Side-chain substitutions in a minibinder for an Oscillospiraceae metal-dependent transcriptional regulator

Target sequence, possibly one domain of the regulator: MKERTARFDGRAPSRLIKNESREDYLESIFLLQRELERPIRSFELSEQMNLSKPSVCRAMNILRDQELVTMDDDYFISLTEKGITEAKRVYAKHCYFKAILMGAGIEEETAENEACRIEHIISDKSFFLLREKYPVGEPIN

Starting binder, 65 residues: MFKTLDEAIKYAAEQARKRKDRPYYLWRLRVGGEDAFIVVDSNGNALMRFPDEEEAREYLEELER

Structure prediction before any mutation:
């Protein structure tokens, strides 16, 4: 059977973006909110992360209970100050490791995917020490 | 974090020469605890340094016009 066809009744899902951690949600909200320059809706997040709407809804309730996001009566989502701080920390790790990989000659798509995985493995202490000793950067255009 | 602006400029120039995937690069680099916005071309020539991102982006837009 061809791998691209459905594996269960209905449709085979496309390859899912790994996003089961709190960090992936916070980073994705941060980037999307920055791009749109407004609070975001859960469907925008579900499309960006390639996750089901129920999964995103459950995650948002957990993050709200942890005081990392707020939701208004129309279900627009914003990061709290605490949420922004944590999202920026994860994003800083992402950018750092992507820059390291690309600086070594790794093509951008691979560097992006691998940075996304590495950023959750490395402790804050290790990251800060690495960044201090081995400064790098990425273009922002 | 880069300790000096010269170190940041050298890094930016080296990366631009290596990547060559755009005619100009705008870098946000941490230098001495502050951001520096450095514009280099694909040959590694450092063109301008700005203290803020908006000025750097305006400059970049004029270069690419």
């Amino acid at each position: 059977m061809k791998e691209r066809t459905a594996r269960f009744d209905g449709r085979a899902p496309s390859r899912l973006i790994k996003n089961e951690s709190r960090e992936d949600y916070l980073e994705s909200i941060f980037l999307l909110q920055r791009e749109l320059e407004r609070p975001i809706r859960s469907f925008e997040l579900s499309e960006q992360m390639n996750l089901s709407k129920p999964s995103v809804c459950r995650a948002m309730n957990i993050l709200r209970d942890q005081e990392l996001v707020t939701m208004d009566d129309d279900y627009f989502i914003s990061l709290t100050e605490k949420g922004i701080t944590e999202a920026k920390r994860v994003y800083a790790k992402h950018c750092y490791f992507k820059a390291i990989l690309m600086g070594a000659g790794i093509e951008e798509e691979t560097a992006e995917n691998e940075a996304c995985r590495i950023e959750h493995i490395i402790s804050d202490k290790s990251f800060f020490l690495l960044r201090e000793k081995y400064p790098v950067g990425e273009p922002i255009n | 974090m880069f300790k000096t602006l010269d170190e940041a400029i050298k890094y930016a120039a080296e990366q631009a020469r290596k990547r060559k995937d755009r005619p100009y690069y705008l870098w946000r680099l941490r230098v001495g605890g502050e951001d520096a916005f450095i514009v280099v071309d694909s040959n590694g020539n450092a063109l301008m340094r700005f203290p803020d991102e908006e000025e750097a982006r305006e400059y970049l837009e004029e270069l690419e016009r």

The starting site centred on the target's C-terminal tail, Pro135 to Asn141. The binder's first strand lay along it, flanked by side chains from the second strand and both helices. Nothing was measured in the laboratory; all structures and outcomes were computed. Each variant was compared with the parent sequence, the best design up to that point.

1. Phe2, in the binder's opening loop, packed on target Pro135 and Val136 and was changed to Leu. Computationally, the variant bound comparably to the parent sequence, which was retained. The pose shifted and Leu2 made no steady contact, suggesting that the ring contributed little.

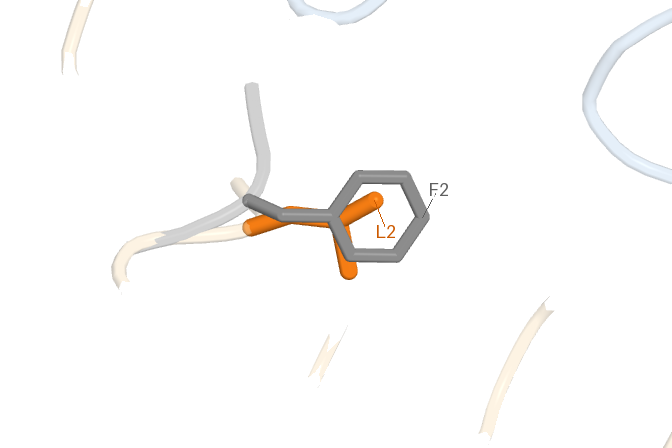
Phe2 to Leu, with the old side chain gray and the new one orange; target residues, blue in these close-ups, were too distant to draw here. Throughout, dashed lines are the polar contacts of just the one model drawn; only those that persist from model to model count as bonds in the text.

2. The same Phe2 was changed to Ile. This sequence was predicted to bind about as tightly as the parent and was set aside. Again the pose moved and position 2 lost steady contact, while binder Tyr11 left target Val136.

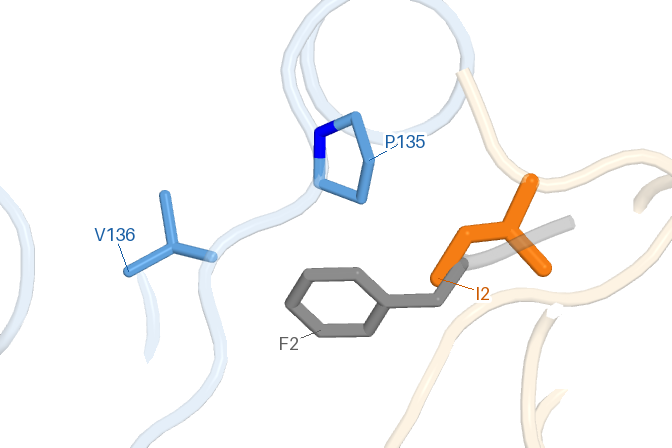
Phe2 to Ile, with target Pro135 and Val136.

3. Phe37 to Tyr added a hydroxyl to a second-strand ring that packed on target Ile140. Predicted binding was on par with the parent, which stayed in place. Tyr37 made the same contact, with no apparent gain from the hydroxyl.

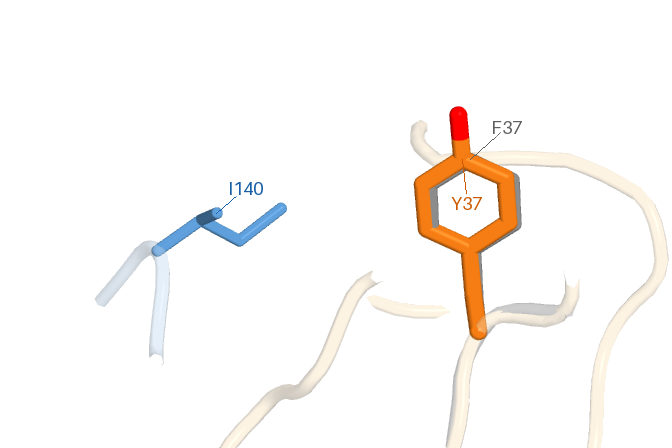
Phe37 to Tyr, with target Ile140.

4. Leu26 to Met, Arg28 to Gln and Phe37 to Arg were combined. All three original strand residues packed on target Ile140, and Leu26 also touched Asn141. The variant was predicted to grip less firmly and was dropped. No reliable pose emerged. The hydrophobic surroundings of Ile140 may have been disrupted, though no single substitution could be blamed.

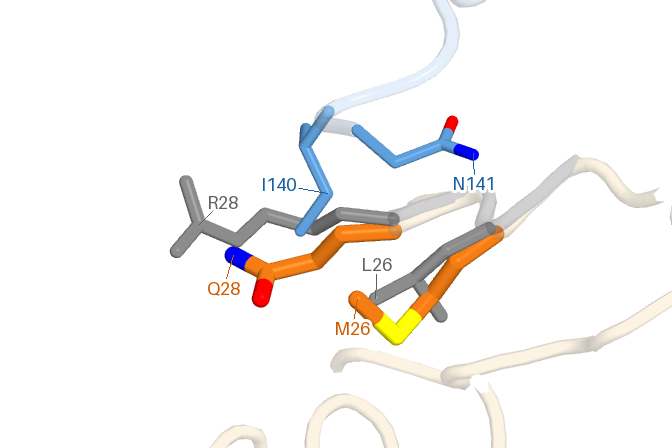
Leu26 to Met and Arg28 to Gln, overlaid on the parent pose with target Ile140 and Asn141.

5. Glu53, in the second helix, packed on target Ile140 and was changed to Leu. Computationally, the variant bound comparably to the parent, which was kept. Its pose was uncertain, so whether leucine improved the local packing remained unknown.

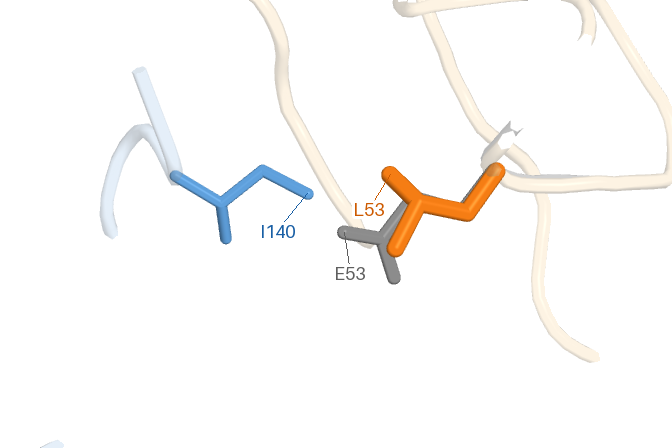
Glu53 to Leu, overlaid on the parent pose with target Ile140.

6. Met1 to Glu altered a terminal residue that only grazed target Arg131, Glu132 and Pro135. The sequence was predicted to bind more loosely and was discarded. Its placement was unresolved, but a carboxylate may have been unwelcome near Glu132 or the nonpolar proline.

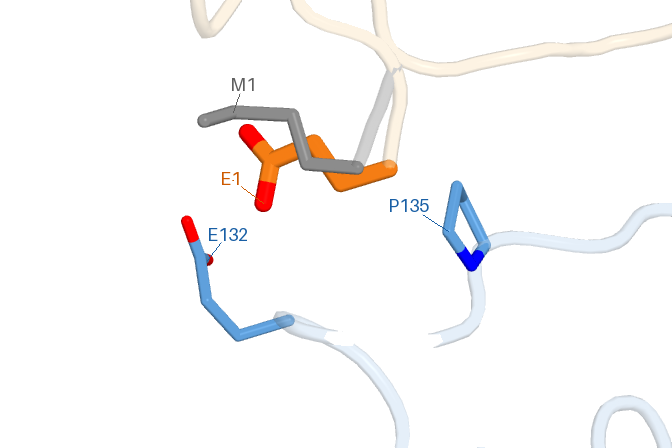
Met1 to Glu, overlaid on the parent pose with target Glu132 and Pro135.

7. Met1 to Asn, Tyr11 to Gln and Leu60 to Thr were made together. Besides the marginal Met1, these replaced a first-helix ring that packed on target Val136 and Gly137, hydrogen bonding to the latter's backbone, and a second-helix leucine against target Asn141. Predicted binding was looser, and the parent stood. No dependable pose was found; the combined loss of nonpolar surface was a plausible cause.

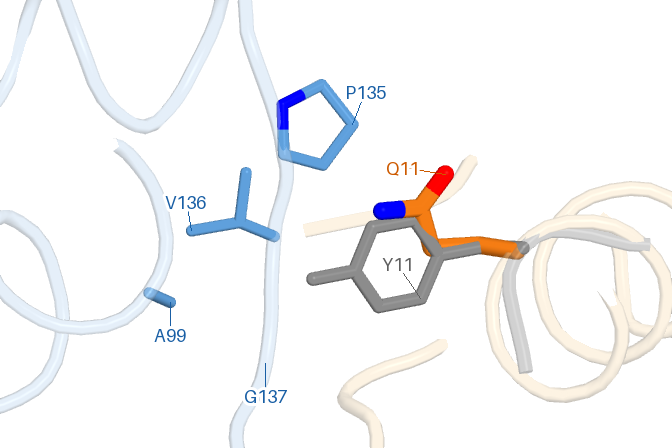
Tyr11 to Gln, overlaid on the parent pose with target Ala99, Val136 and Gly137.

8. Arg19, in the first helix, formed a salt bridge with target Glu138 and was changed to Thr. This yielded a binder expected to grip less firmly, and it was not kept. The pose was uncertain, but threonine was probably too short to replace arginine's contact with any other.

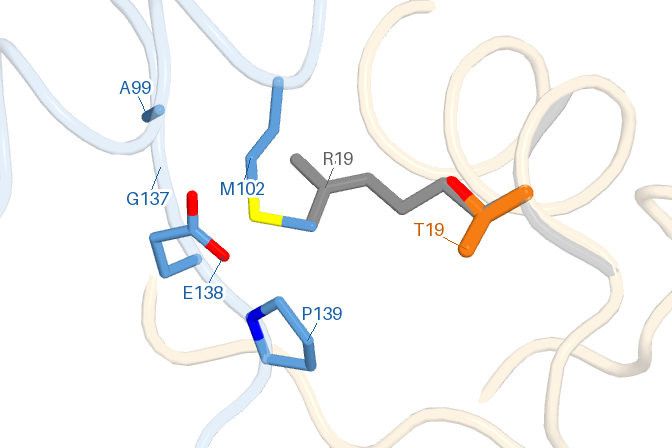
Arg19 to Thr, overlaid on the parent pose with target Met102, Glu138 and Pro139.

9. Tyr11 to Trp, Ala16 to Ser and Lys18 to Met were combined in the first helix. Tyr11 lay on target Val136 and Gly137, Ala16 had no steady contact, and Lys18 hydrogen bonded to the backbone of target Gly103. Computationally, the variant bound more favorably, and it became the parent sequence. Trp11 lost the tyrosine's hydrogen bond but extended its packing to target Ala99, Met18 packed on target Met102 and Gly103, and Ser16 still made no steady contact. Binder Arg28 took over the salt bridge to target Glu138 from Arg19 and paired with that residue's backbone. Broader nonpolar contact and added strand pairing may both have helped, but the substitutions were not tested separately.

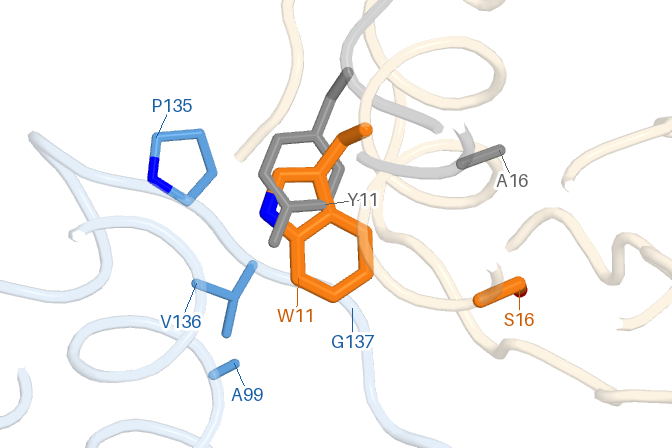
Tyr11 to Trp and Ala16 to Ser, with target Ala99, Val136 and Gly137.

10. Gln15 to Phe, Phe37 to Leu and Glu53 to Val came next. Gln15, in the first helix, packed on target Ala99 and hydrogen bonded to its backbone, while the other two touched target Ile140. The sequence was predicted to bind more loosely and was dropped. With no trustworthy pose, the lost hydrogen bond could not be distinguished from altered packing as the cause.

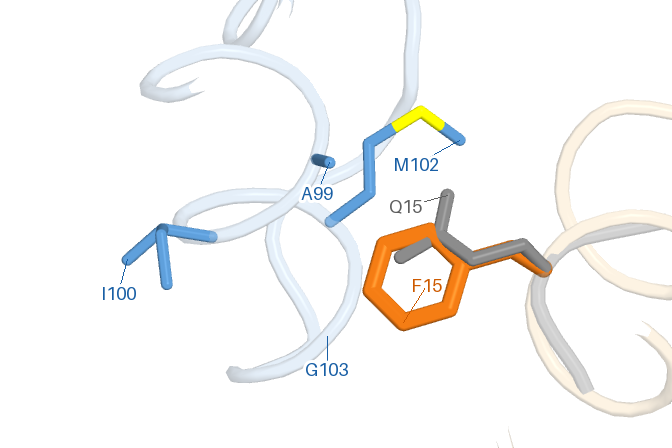
Gln15 to Phe, overlaid on the parent pose with target Ala99, Met102 and Gly103.

11. Trp27 to Phe shrank a first-strand ring that spanned target Gly137, Glu138 and Pro139. Predicted binding was looser, so Trp27 stayed. The variant could not be placed reliably, but a single ring probably covered less of this stretch than the broad indole.

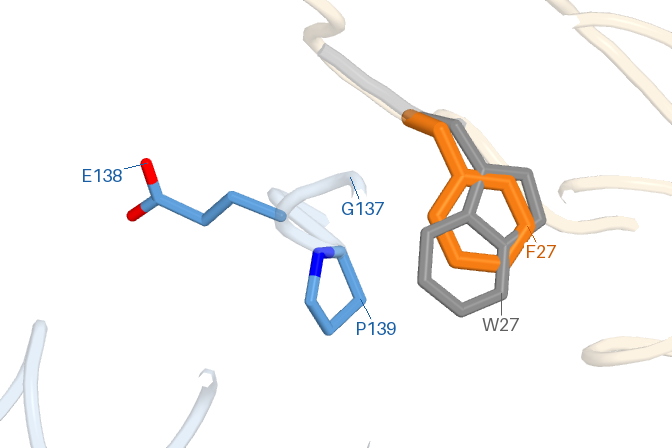
Trp27 to Phe, overlaid on the parent pose with target Gly137, Glu138 and Pro139.

12. Leu26, which packed on target Ile140 and Asn141 and made backbone hydrogen bonds to both, was changed to Asp. The resulting binder was predicted to grip far less firmly and was discarded. No clear pose remained. Aspartate is a poor strand former and would have put a charge against isoleucine, either of which could explain the loss.

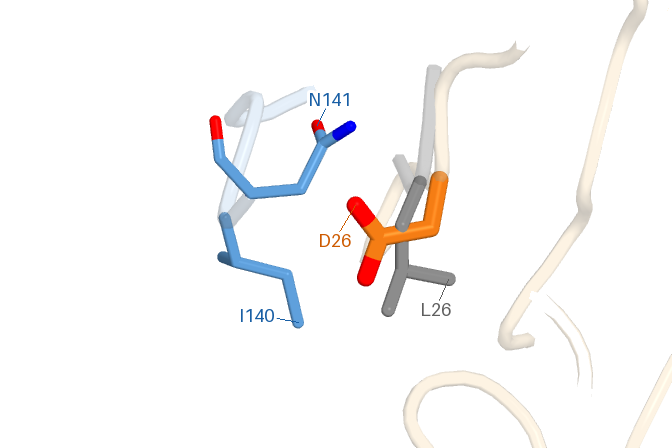
Leu26 to Asp, overlaid on the parent pose with target Ile140 and Asn141.

13. Gln15 to Tyr was tested alone at the contact with target Ala99. Computationally, the variant bound less favorably than the parent, which was retained. The pose was unresolved. Like the earlier phenylalanine, the rigid ring may have fitted poorly where a slender amide had reached the backbone.

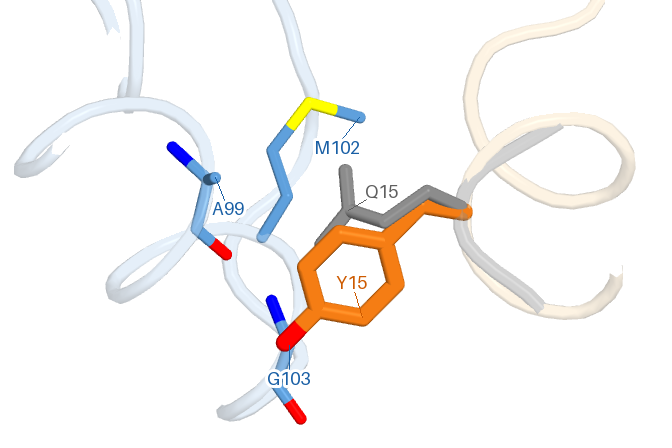
Gln15 to Tyr, overlaid on the parent pose with target Ala99, Met102 and Gly103.

14. Arg28 to Gln replaced a residue that packed on target Ile140 and held target Glu138 by both backbone pairing and a salt bridge. The sequence was predicted to bind more loosely and was not adopted. No convincing pose resulted, but the shorter, neutral glutamine could not form a salt bridge, a likely reason for the loss.

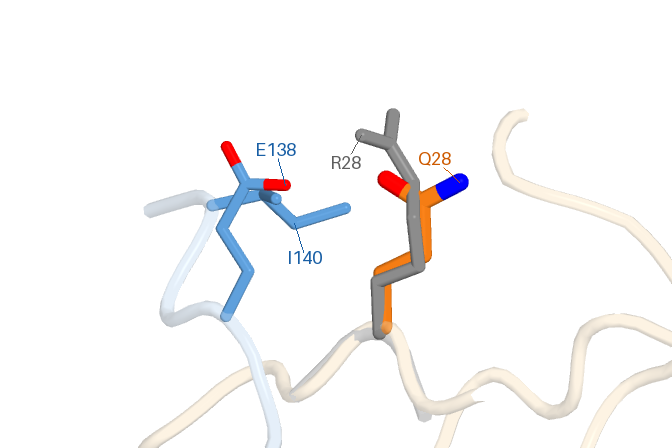
Arg28 to Gln, overlaid on the parent pose with target Glu138 and Ile140.

15. Met1, still only brushing target Arg131, Glu132 and Pro135, was changed to Val. Predicted binding was tighter, and the variant became the parent sequence. The pose shifted: Val1 packed on target Ala99, and binder Glu14 gained a salt bridge to target Arg34 and a hydrogen bond to target Tyr91. The benefit may have come more from this repositioning than from valine's own contact.

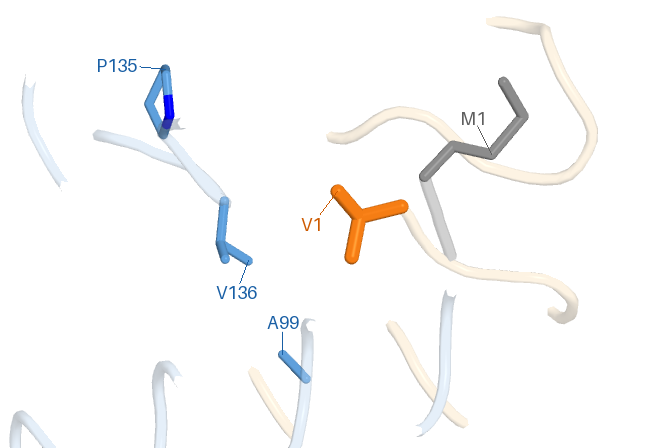
Met1 to Val, with target Ala99, Pro135 and Val136.

16. Arg19, which in this parent again formed a salt bridge with target Glu138, was changed to Tyr. This yielded a binder predicted to grip far more firmly, and it became the parent sequence. Tyr19 packed on target Phe30, Lys88 and Tyr91, and its backbone hydrogen bonded to target Arg34. Binder Trp11 gained packing and a hydrogen bond at target Cys95, and binder Lys10 paired with target Glu108, while the Val1 contact and Glu14's bridge to Arg34 disappeared. The ring apparently anchored the helix on a partly aromatic patch away from the tail.

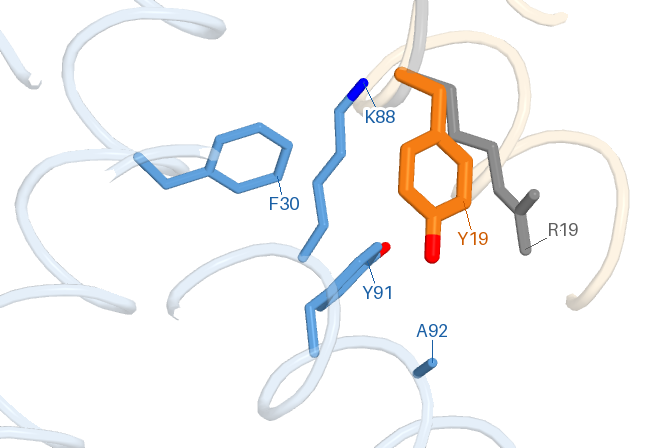
Arg19 to Tyr, with target Phe30, Lys88, Tyr91 and Ala92.

17. Arg22, in the loop before the first strand, hydrogen bonded to the side chain and backbone of target Asn141 and was changed to Thr. Computationally, the variant bound comparably to the parent, which was kept. Thr22 only grazed Asn141, suggesting that these bonds at the chain's end added little.

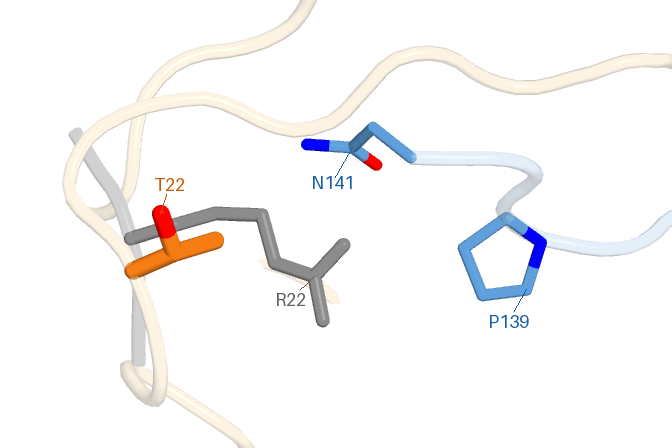
Arg22 to Thr, with target Pro139 and Asn141.

18. Arg28 to Gln was repeated in the current parent, where the arginine still engaged target Glu138 and Ile140. The sequence was predicted to bind far more loosely and was discarded. Its pose was again uncertain. Tyr19 evidently could not compensate, perhaps because Arg28 now supplied the only salt bridge to Glu138.

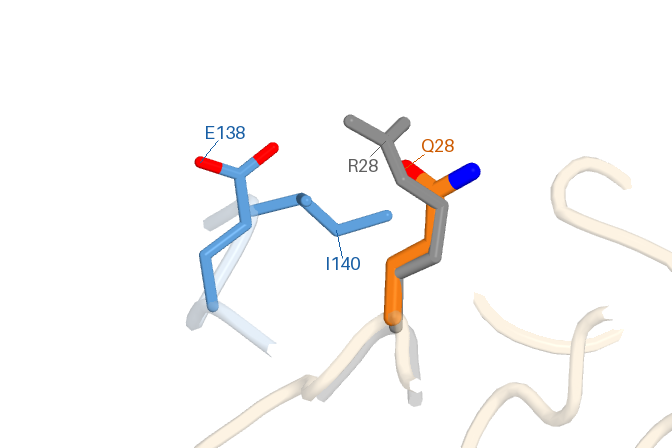
Arg28 to Gln, overlaid on the parent pose with target Glu138 and Ile140.

19. Tyr19 to Ala removed the ring lying on target Phe30, Lys88 and Tyr91. Predicted binding was far looser, so Tyr19 stayed. No reliable pose was obtained. Alanine, like threonine earlier, presumably lacked the reach to make a useful side-chain contact.

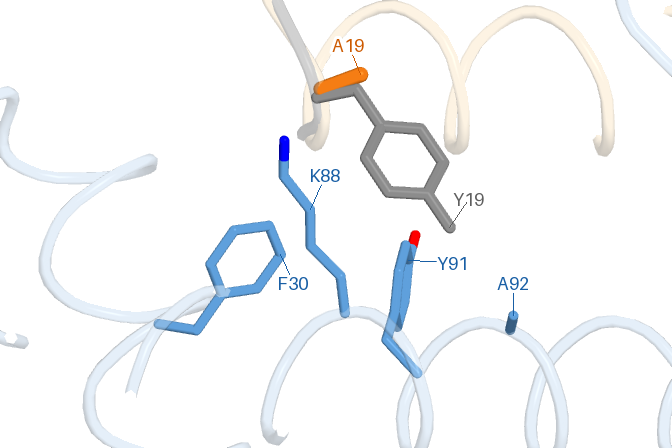
Tyr19 to Ala, overlaid on the parent pose with target Phe30, Lys88 and Tyr91.

The best design was variant 16, carrying Met1 to Val, Tyr11 to Trp, Ala16 to Ser, Lys18 to Met and Arg19 to Tyr. It had a confidently modelled interface and was predicted to bind far better than the starting binder.

Final sequence: VFKTLDEAIKWAAEQSRMYKDRPYYLWRLRVGGEDAFIVVDSNGNALMRFPDEEEAREYLEELER

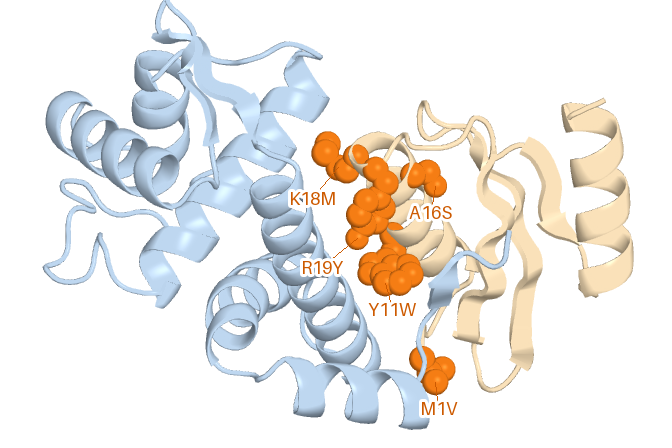
The final complex, with the target pale blue, the binder pale orange and the substituted side chains as orange spheres.

The predictions favored a binder that held two parts of the target. Along the tail, they favored a paired strand with hydrophobic Leu26 against target Ile140, broad Trp27 over target Gly137 to Pro139, and positively charged Arg28 at target Glu138. On the target's helices, they favored aromatic Tyr19 against Phe30, Lys88 and Tyr91. Binder Trp11 bridged the two parts, and Met18 finally lay on target Leu31 and Tyr91, although neither substitution was tested alone.

Binder positions 2 and 22 tolerated smaller side chains, and position 37 accepted either Phe or Tyr. The predictions disfavored an acid at position 1 or 26, a ring in place of Gln15, a smaller ring at 27, neutral glutamine at 28 and a short side chain at 19.